Nanobody variants against a Nitrobacteraceae carrier domain

The target is a carrier domain-containing protein from Nitrobacteraceae.

Target sequence: MQGTDATVQNKILALVESILAQNAMPGGVKPDTRLADAGLTSMEMVNLMLGVEALFDMTLPQSDITPENFMSVETIERLVLSRLQKQAA

Starting nanobody sequence: EVQLVESGGGLVQPGGSLRLSCAASGRTLSDFDTAWYRQAPGKGRELVAGIDTGGSTKYADSVKGRFTISRDNAKNTLYLQMNSLRPEDTAVYYCAASRPLADDSGRGGLAPYVYWGQGTLVTVSS

Folding the sequences together gives this model.
């Protein structure tokens, strides 16, 4: 386990890249890339949310499902880390 | 607000076929990006097939060529025709409707807001 949780970010990046590839969209997103600018639509965002839940074995409450939290890989990473820390507490 | 009710699930042998239905009320399904998702025991919910407001379809690689999504606007119903079923298709199948967000393209993030049905169980077993 890395001390900075870069593994969490990389898993989310890989998930986003997989969704983009399945939809024949250009890859190469960065952690701060706005996902709407990468071409993700409402259905791709649902797939991303479900993928995050599966990757990290969690169920995100509806209150976490906000444009701010799902803006980029970086914001999703922050949400995931917050939830993992809340579960440990 | 839209309500979604799935039906058509059941027990079927490998190689068999089923047609799932998702009846909608309250709103017209053609106003939504609609999809079928499935959840196998102990796994997350995954996309099976989708059809957007413009009628464009997409499929998970694992079902491509075997499953067909369609929408009947007159009946306000979404369908999933499942052919050549395999044991790994065993899951609870969920109908989903995702409201296209107000014009936010290029300005901010999208919230993955979705309406779900209650699910219908499909079991593929010899």
């Amino acid at each position: 386990m890395q001390g900075t949780d870069a593994t969490v970010q990389n898993k989310i990046l890989a998930l986003v890249e997989s969704i983009l590839a399945q939809n024949a969209m250009p890859g190469g997103v960065k952690p701060d890339t706005r996902l709407a600018d990468a071409g993700l639509t409402s259905m791709e965002m649902v797939n991303l949310m479900l993928g995050v839940e599966a990757l990290f074995d969690m169920t995100l409450p509806q209150s976490d499902i906000t444009p701010e939290n799902f803006m980029s890989v970086e914001t999703i990473e922050r949400l995931v880390l917050s939830r993992l820390q809340k579960q440990a507490a | 607000e839209v309500q979604l009710v799935e039906s058509g699930g059941g027990l079927v042998q490998p190689g068999g076929s089923l047609r799932l239905s998702c009846a909608a009320s309250g709103r017209t399904l053609s106003d939504f990006d609609t999809a079928w998702y499935r959840q196998a025991p102990g796994k997350g919910r995954e996309l099976v097939a989708g059809i957007d407001t413009g009628g464009s379809t997409k499929y998970a690689d694992s079902v491509k060529g075997r499953f067909t999504i369609s929408r009947d606007n007159a009946k306000n119903t979404l369908y999933l025709q499942m052919n050549s079923l395999r044991p790994e298709d065993t899951a609870v199948y969920y109908c989903a409707a995702s409201r296209p967000l107000a014009d936010d393209s290029g300005r901010g993030g999208l919230a993955p807001y979705v309406y779900w049905g209650q699910g219908t169980l499909v079991t593929v077993s010899s």

Every structure and every effect on binding described here is computed, and none is measured.

The first round makes the substitution P112→W in the nanobody's CDR3 (numbering is sequential along each chain), and the design ranks about level with the start. The proline lies against a hydrophobic patch formed by the target's M45, V46, M49, I65 and F70. Tryptophan covers the same patch and also reaches target S42, hydrogen bonding to its backbone. Elsewhere, binder D33 gains contact with target M43 and binder L101 with target T41 and M45, while the backbone hydrogen bond from binder R107 to target R34 disappears. The gains and the loss may cancel. The starting design remains the incumbent.

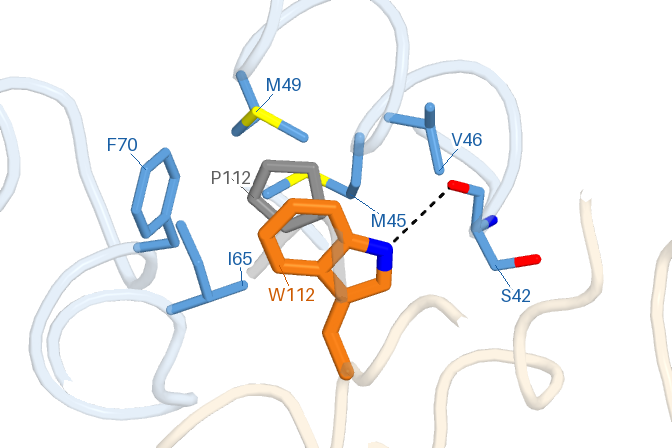
P112→W, with the old side chain in gray, the new one in orange, and target S42, M45, V46, M49, I65 and F70 in blue. These views use one predicted model apiece and draw its polar contacts as dashes; only those that persist from model to model count as bonds in the text.

Round two tries P100→L, also in CDR3, and predicted affinity is higher. Proline only grazes target S42, whereas leucine settles against T41, S42 and M45. Further along the loop, binder A111 picks up target I65 and binder Y113 picks up target Q62. The longer nonpolar side chain probably covers surface that proline cannot reach, though the loop's other new contacts may contribute. This variant becomes the incumbent.

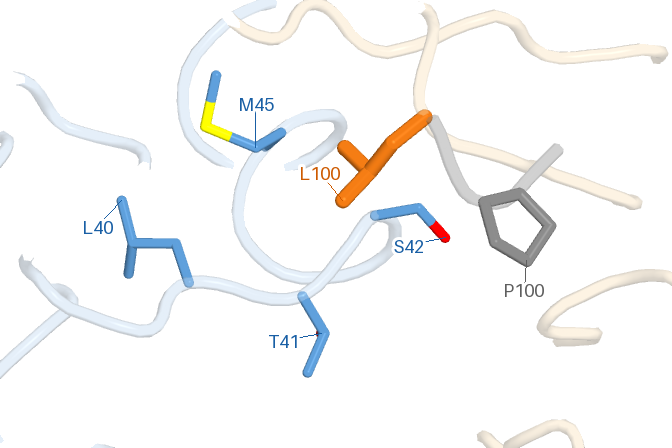
P100→L beside target L40, T41, S42 and M45.

With D33→I in CDR1, the design ranks worse. The aspartate hydrogen bonds to target S42, including its backbone, and rests against M43. Isoleucine touches both residues, but its side chain cannot accept a hydrogen bond. The likely cost is that polar groups on the serine are covered without being given a partner. D33 stays.

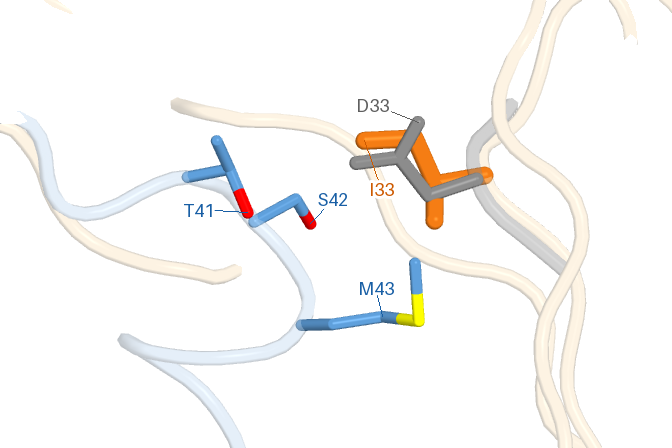
D33→I with target T41, S42 and M43.

Round four, L100→Q, lowers predicted affinity. Leucine's close fit against target T41, S42 and M45 dwindles to a faint touch on T41 and S42, and binder K58 loses its contact with target M43. Glutamine is long enough, so the trouble is presumably its polar amide, a poorer neighbor for methionine than a hydrocarbon is. The incumbent keeps its leucine.

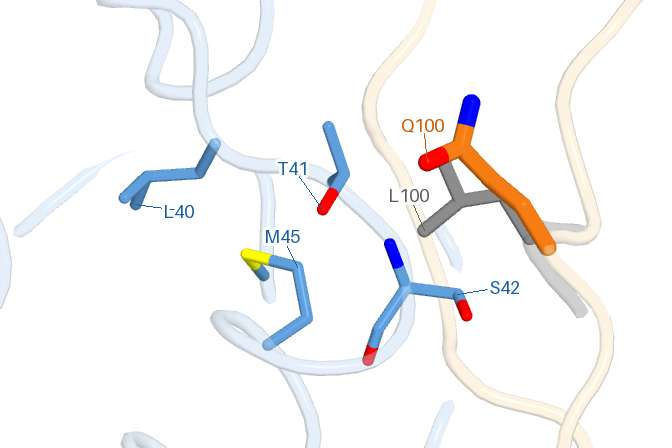
L100→Q near target L40, T41, S42 and M45.

Next comes S98→G in CDR3, which ranks worse than the incumbent. The binder's serine is tied to target S42 by both backbone and side-chain hydrogen bonding, and glycine is left at the edge of contact. Removing the side chain gives up those interactions with nothing in their place, and it may also loosen the loop. The substitution is dropped.

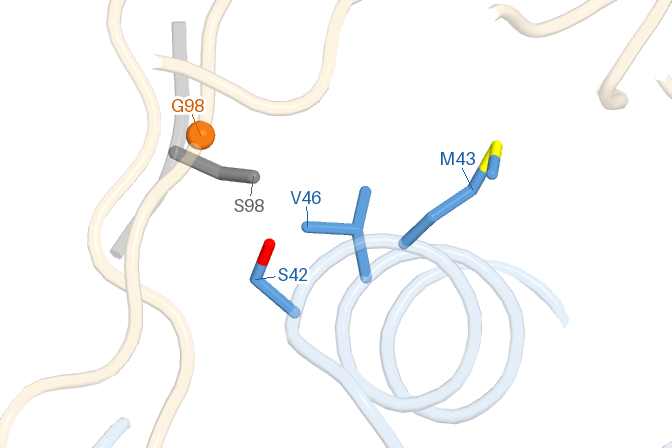
S98→G alongside target S42, M43 and V46.

In round six, R99→Y raises predicted affinity. Arginine and tyrosine alike only brush target S42 from this CDR3 position, so the contacts do not explain the gain. An effect on the loop's shape is possible, as is a benefit from removing a positive charge, but both are conjecture. Y99 joins L100 in the incumbent.

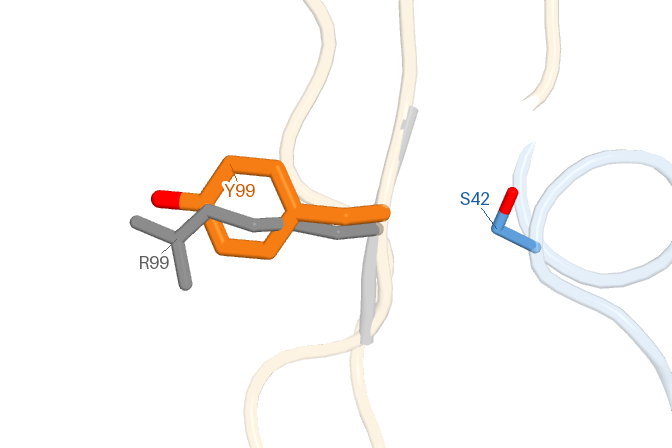
R99→Y and target S42.

The design carrying P112→I ranks far worse. In the incumbent, the proline sits against target M45, V46 and I65. Isoleucine keeps M45 and I65 but exchanges V46 for F70, and its neighbors suffer: binder L101 comes away from target P67, and binder A111 from target I65 and T66. Bulk alone is an unlikely cause, since tryptophan is tolerated here in the starting design. A side chain that branches right beside the backbone may instead disturb how the loop lies. Proline is retained.

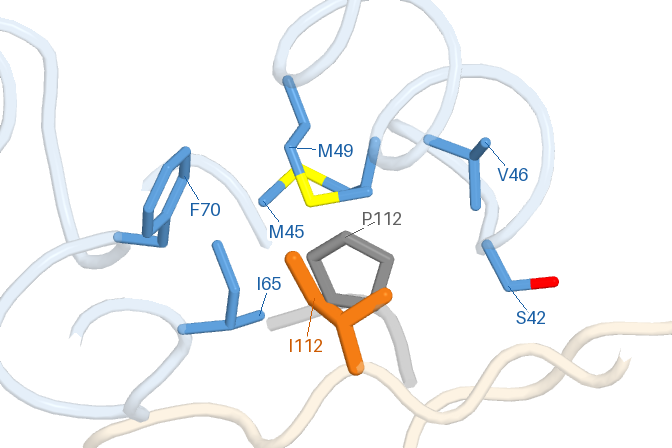
P112→I among target S42, M45, V46, M49, I65 and F70.

Round eight puts A102→E into CDR3, with no appreciable change in predicted affinity. Alanine scarcely reaches target P67, and the same is true of glutamate. The position seems peripheral enough for a charge to stay in solvent, and the incumbent stands.

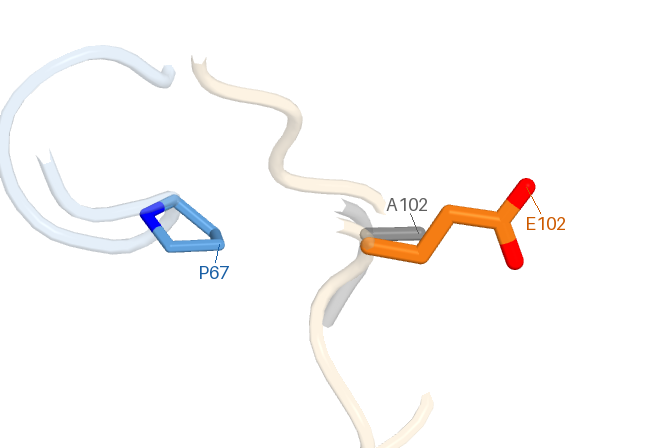
A102→E next to target P67.

Predicted affinity is lower with P112→V. Valine keeps the proline's contacts with target M45 and V46, adds S42 and makes a backbone hydrogen bond to Q62, but it gives up I65. Binder L101 again parts from target P67. Valine branches at the same carbon as isoleucine, which supports the idea that this shape suits the loop poorly, although the penalty here is smaller. The new hydrogen bond evidently does not compensate, and P112 stays.

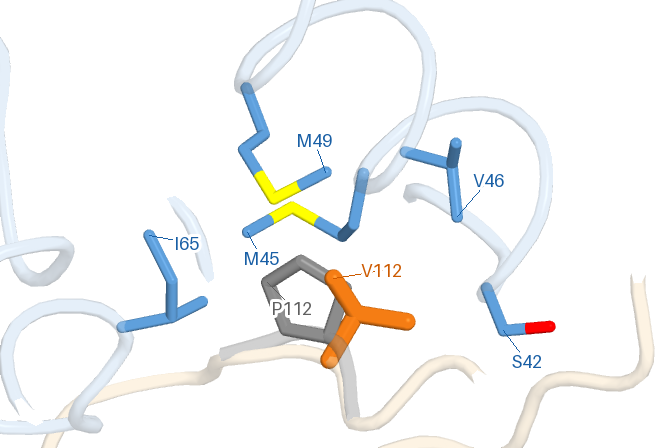
P112→V with target S42, M45, V46, M49 and I65.

Round ten tests S98→R, and the variant ranks far worse. Serine hydrogen bonds to target S42, but the arginine variant cannot be placed reliably on the target, so there are no new contacts to interpret. One plausible reading is that a long, charged side chain cannot be accommodated so close to the target helix carrying S42 and V46. The incumbent is unchanged.

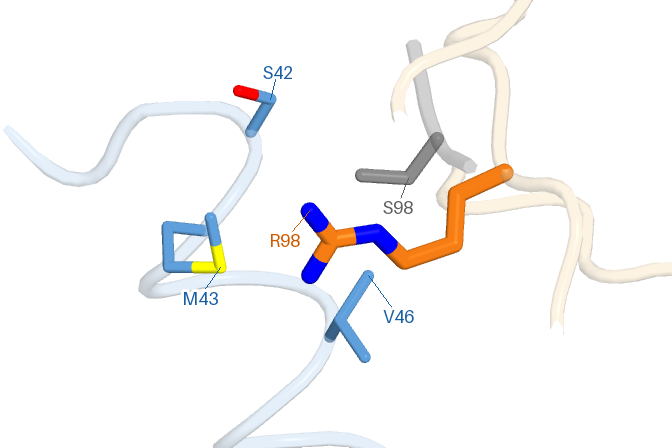
S98→R shown with target S42, M43 and V46.

The CDR3 substitution Y113→W leaves the ranking essentially where it is. Either aromatic ring leans on target Q62. Binder L47 gains a contact with target N47 while binder L101 loses its contact with target P67, which looks like an even trade. The larger ring offers no clear advantage, and tyrosine is kept.

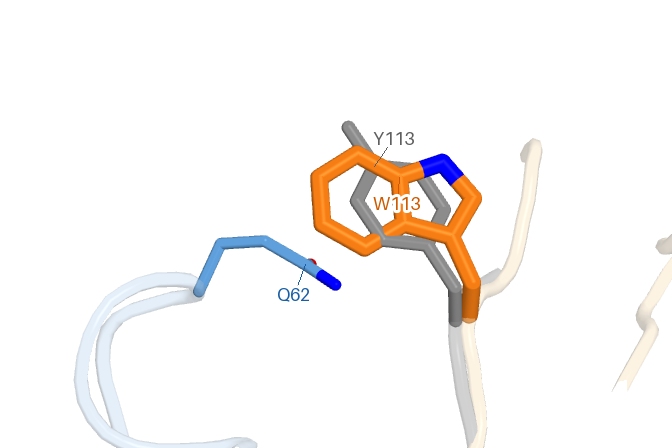
Y113→W beside target Q62.

In round twelve, S98→I ranks better. The hydrogen bond to target S42 goes, and isoleucine instead lies against both S42 and V46. Binder D33 also fits more closely against target S42, though binder L100 loses target T41. Nonpolar contact with the valine appears to more than repay the lost bond. Taken with glycine and arginine, this suggests a limited space that is best filled by a medium-sized hydrophobic side chain. I98 is carried forward with Y99 and L100.

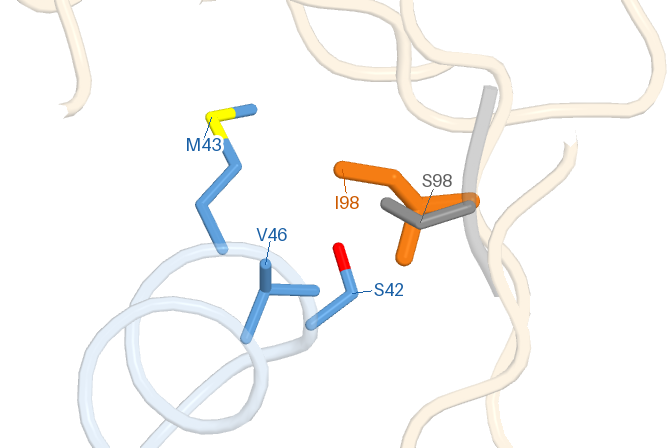
S98→I shown with target S42, M43 and V46.

Predicted affinity holds about steady after G109→A in CDR3. Glycine is only marginally in touch with target P67 and M71, and the added methyl group makes proper contact with both. That small patch of burial may be too little to matter, or may be offset by the loss of glycine's backbone freedom. The substitution is not adopted.

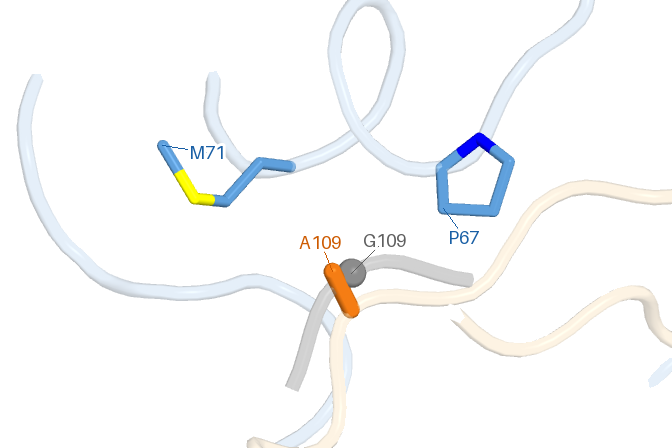
G109→A near target P67 and M71.

Round fourteen, A102→S, ranks on a par with the incumbent. Like alanine, serine just skims target P67, and its hydroxyl finds no hydrogen-bonding partner on the target. Alanine remains.

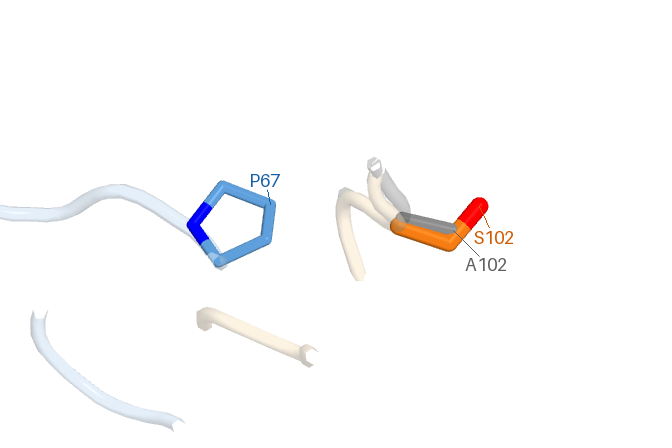
A102→S and target P67.

At the same position, A102→L makes no real difference to predicted affinity. Despite its greater reach, leucine engages target P67 no more than alanine does. Charged, polar and hydrophobic replacements all behave alike here, which suggests that this side chain contributes little to the interface. The incumbent again keeps A102.

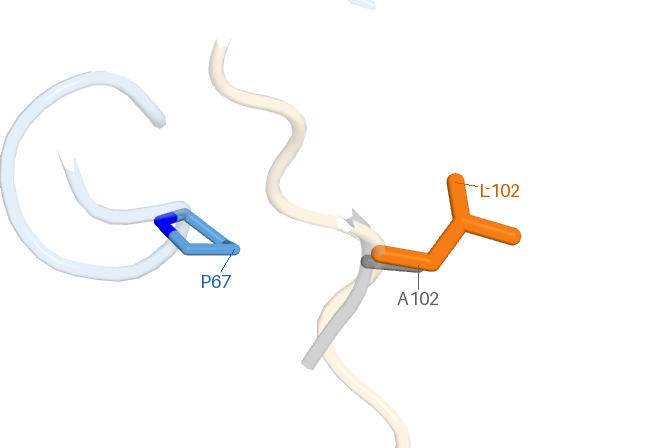
A102→L beside target P67.

Round sixteen makes A35→V in CDR1, and predicted affinity is much lower. Alanine hardly meets target M43, while valine sits directly against it. That local gain comes with losses across the binding face: binder R45 leaves target L50, binder K58 leaves target M43, and binder W116 leaves target V46. A new backbone hydrogen bond from binder P112 to target Q62 does not make up for them. The extra bulk probably acts as a wedge, shifting the target helix away from the nanobody's framework. Alanine is retained.

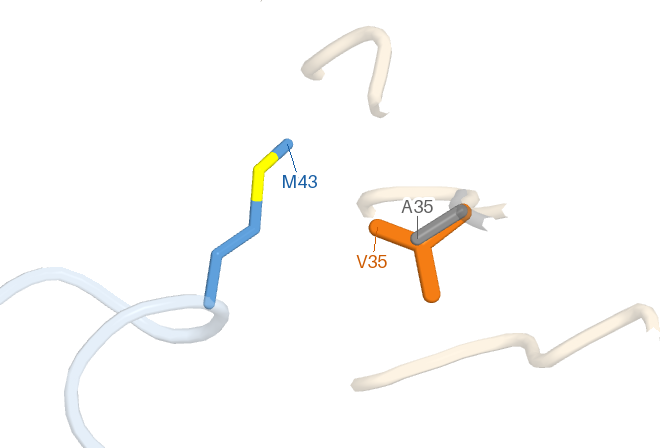
A35→V next to target M43.

The best design overall is the incumbent from round twelve, which carries S98→I, R99→Y and P100→L. It ranks far better than the start, and its modelled interface is of moderate confidence.

Final nanobody sequence: EVQLVESGGGLVQPGGSLRLSCAASGRTLSDFDTAWYRQAPGKGRELVAGIDTGGSTKYADSVKGRFTISRDNAKNTLYLQMNSLRPEDTAVYYCAAIYLLADDSGRGGLAPYVYWGQGTLVTVSS

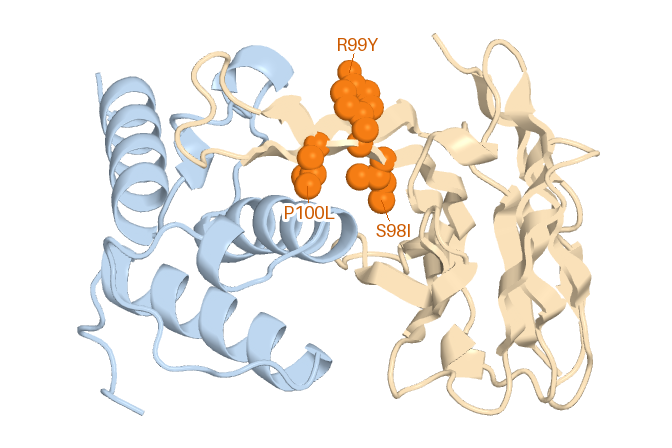
The whole final complex, with the target in pale blue, the binder in pale orange, and the substituted side chains I98, Y99 and L100 as orange spheres.

The predictions favor a binder that covers the target's helical stretch from S42 to L50 with nonpolar side chains while pairing its polar groups. In CDR3, that means medium-sized hydrophobic residues at 98 and 100: isoleucine against target S42 and V46, and leucine against target S42 and M45. Binder P112 occupies the patch of target M45, V46, M49 and I65, with binder A111 alongside on the target's I65 to P67 loop. Tyrosine is preferred to arginine at 99, for reasons the contacts do not reveal.

Among the polar contacts, binder D33 is favored as a hydrogen-bonding partner for target S42. In the model, binder K58 also forms a salt bridge with target E44 and a hydrogen bond to N23, and binder Y37 hydrogen bonds to target N47. Framework residues Y37, R45 and W116 together cover target V46 and L50, although neither they nor K58 are tested by substitution.

The predictions argue against isoleucine at binder position 33, glycine or arginine at 98, glutamine or proline at 100, beta-branched residues at 112, and added bulk at 35. The replacements tried at 102, 109 and 113 make little difference. Extra contact at one residue is not enough in itself, and is best weighed against what happens to the rest of the interface.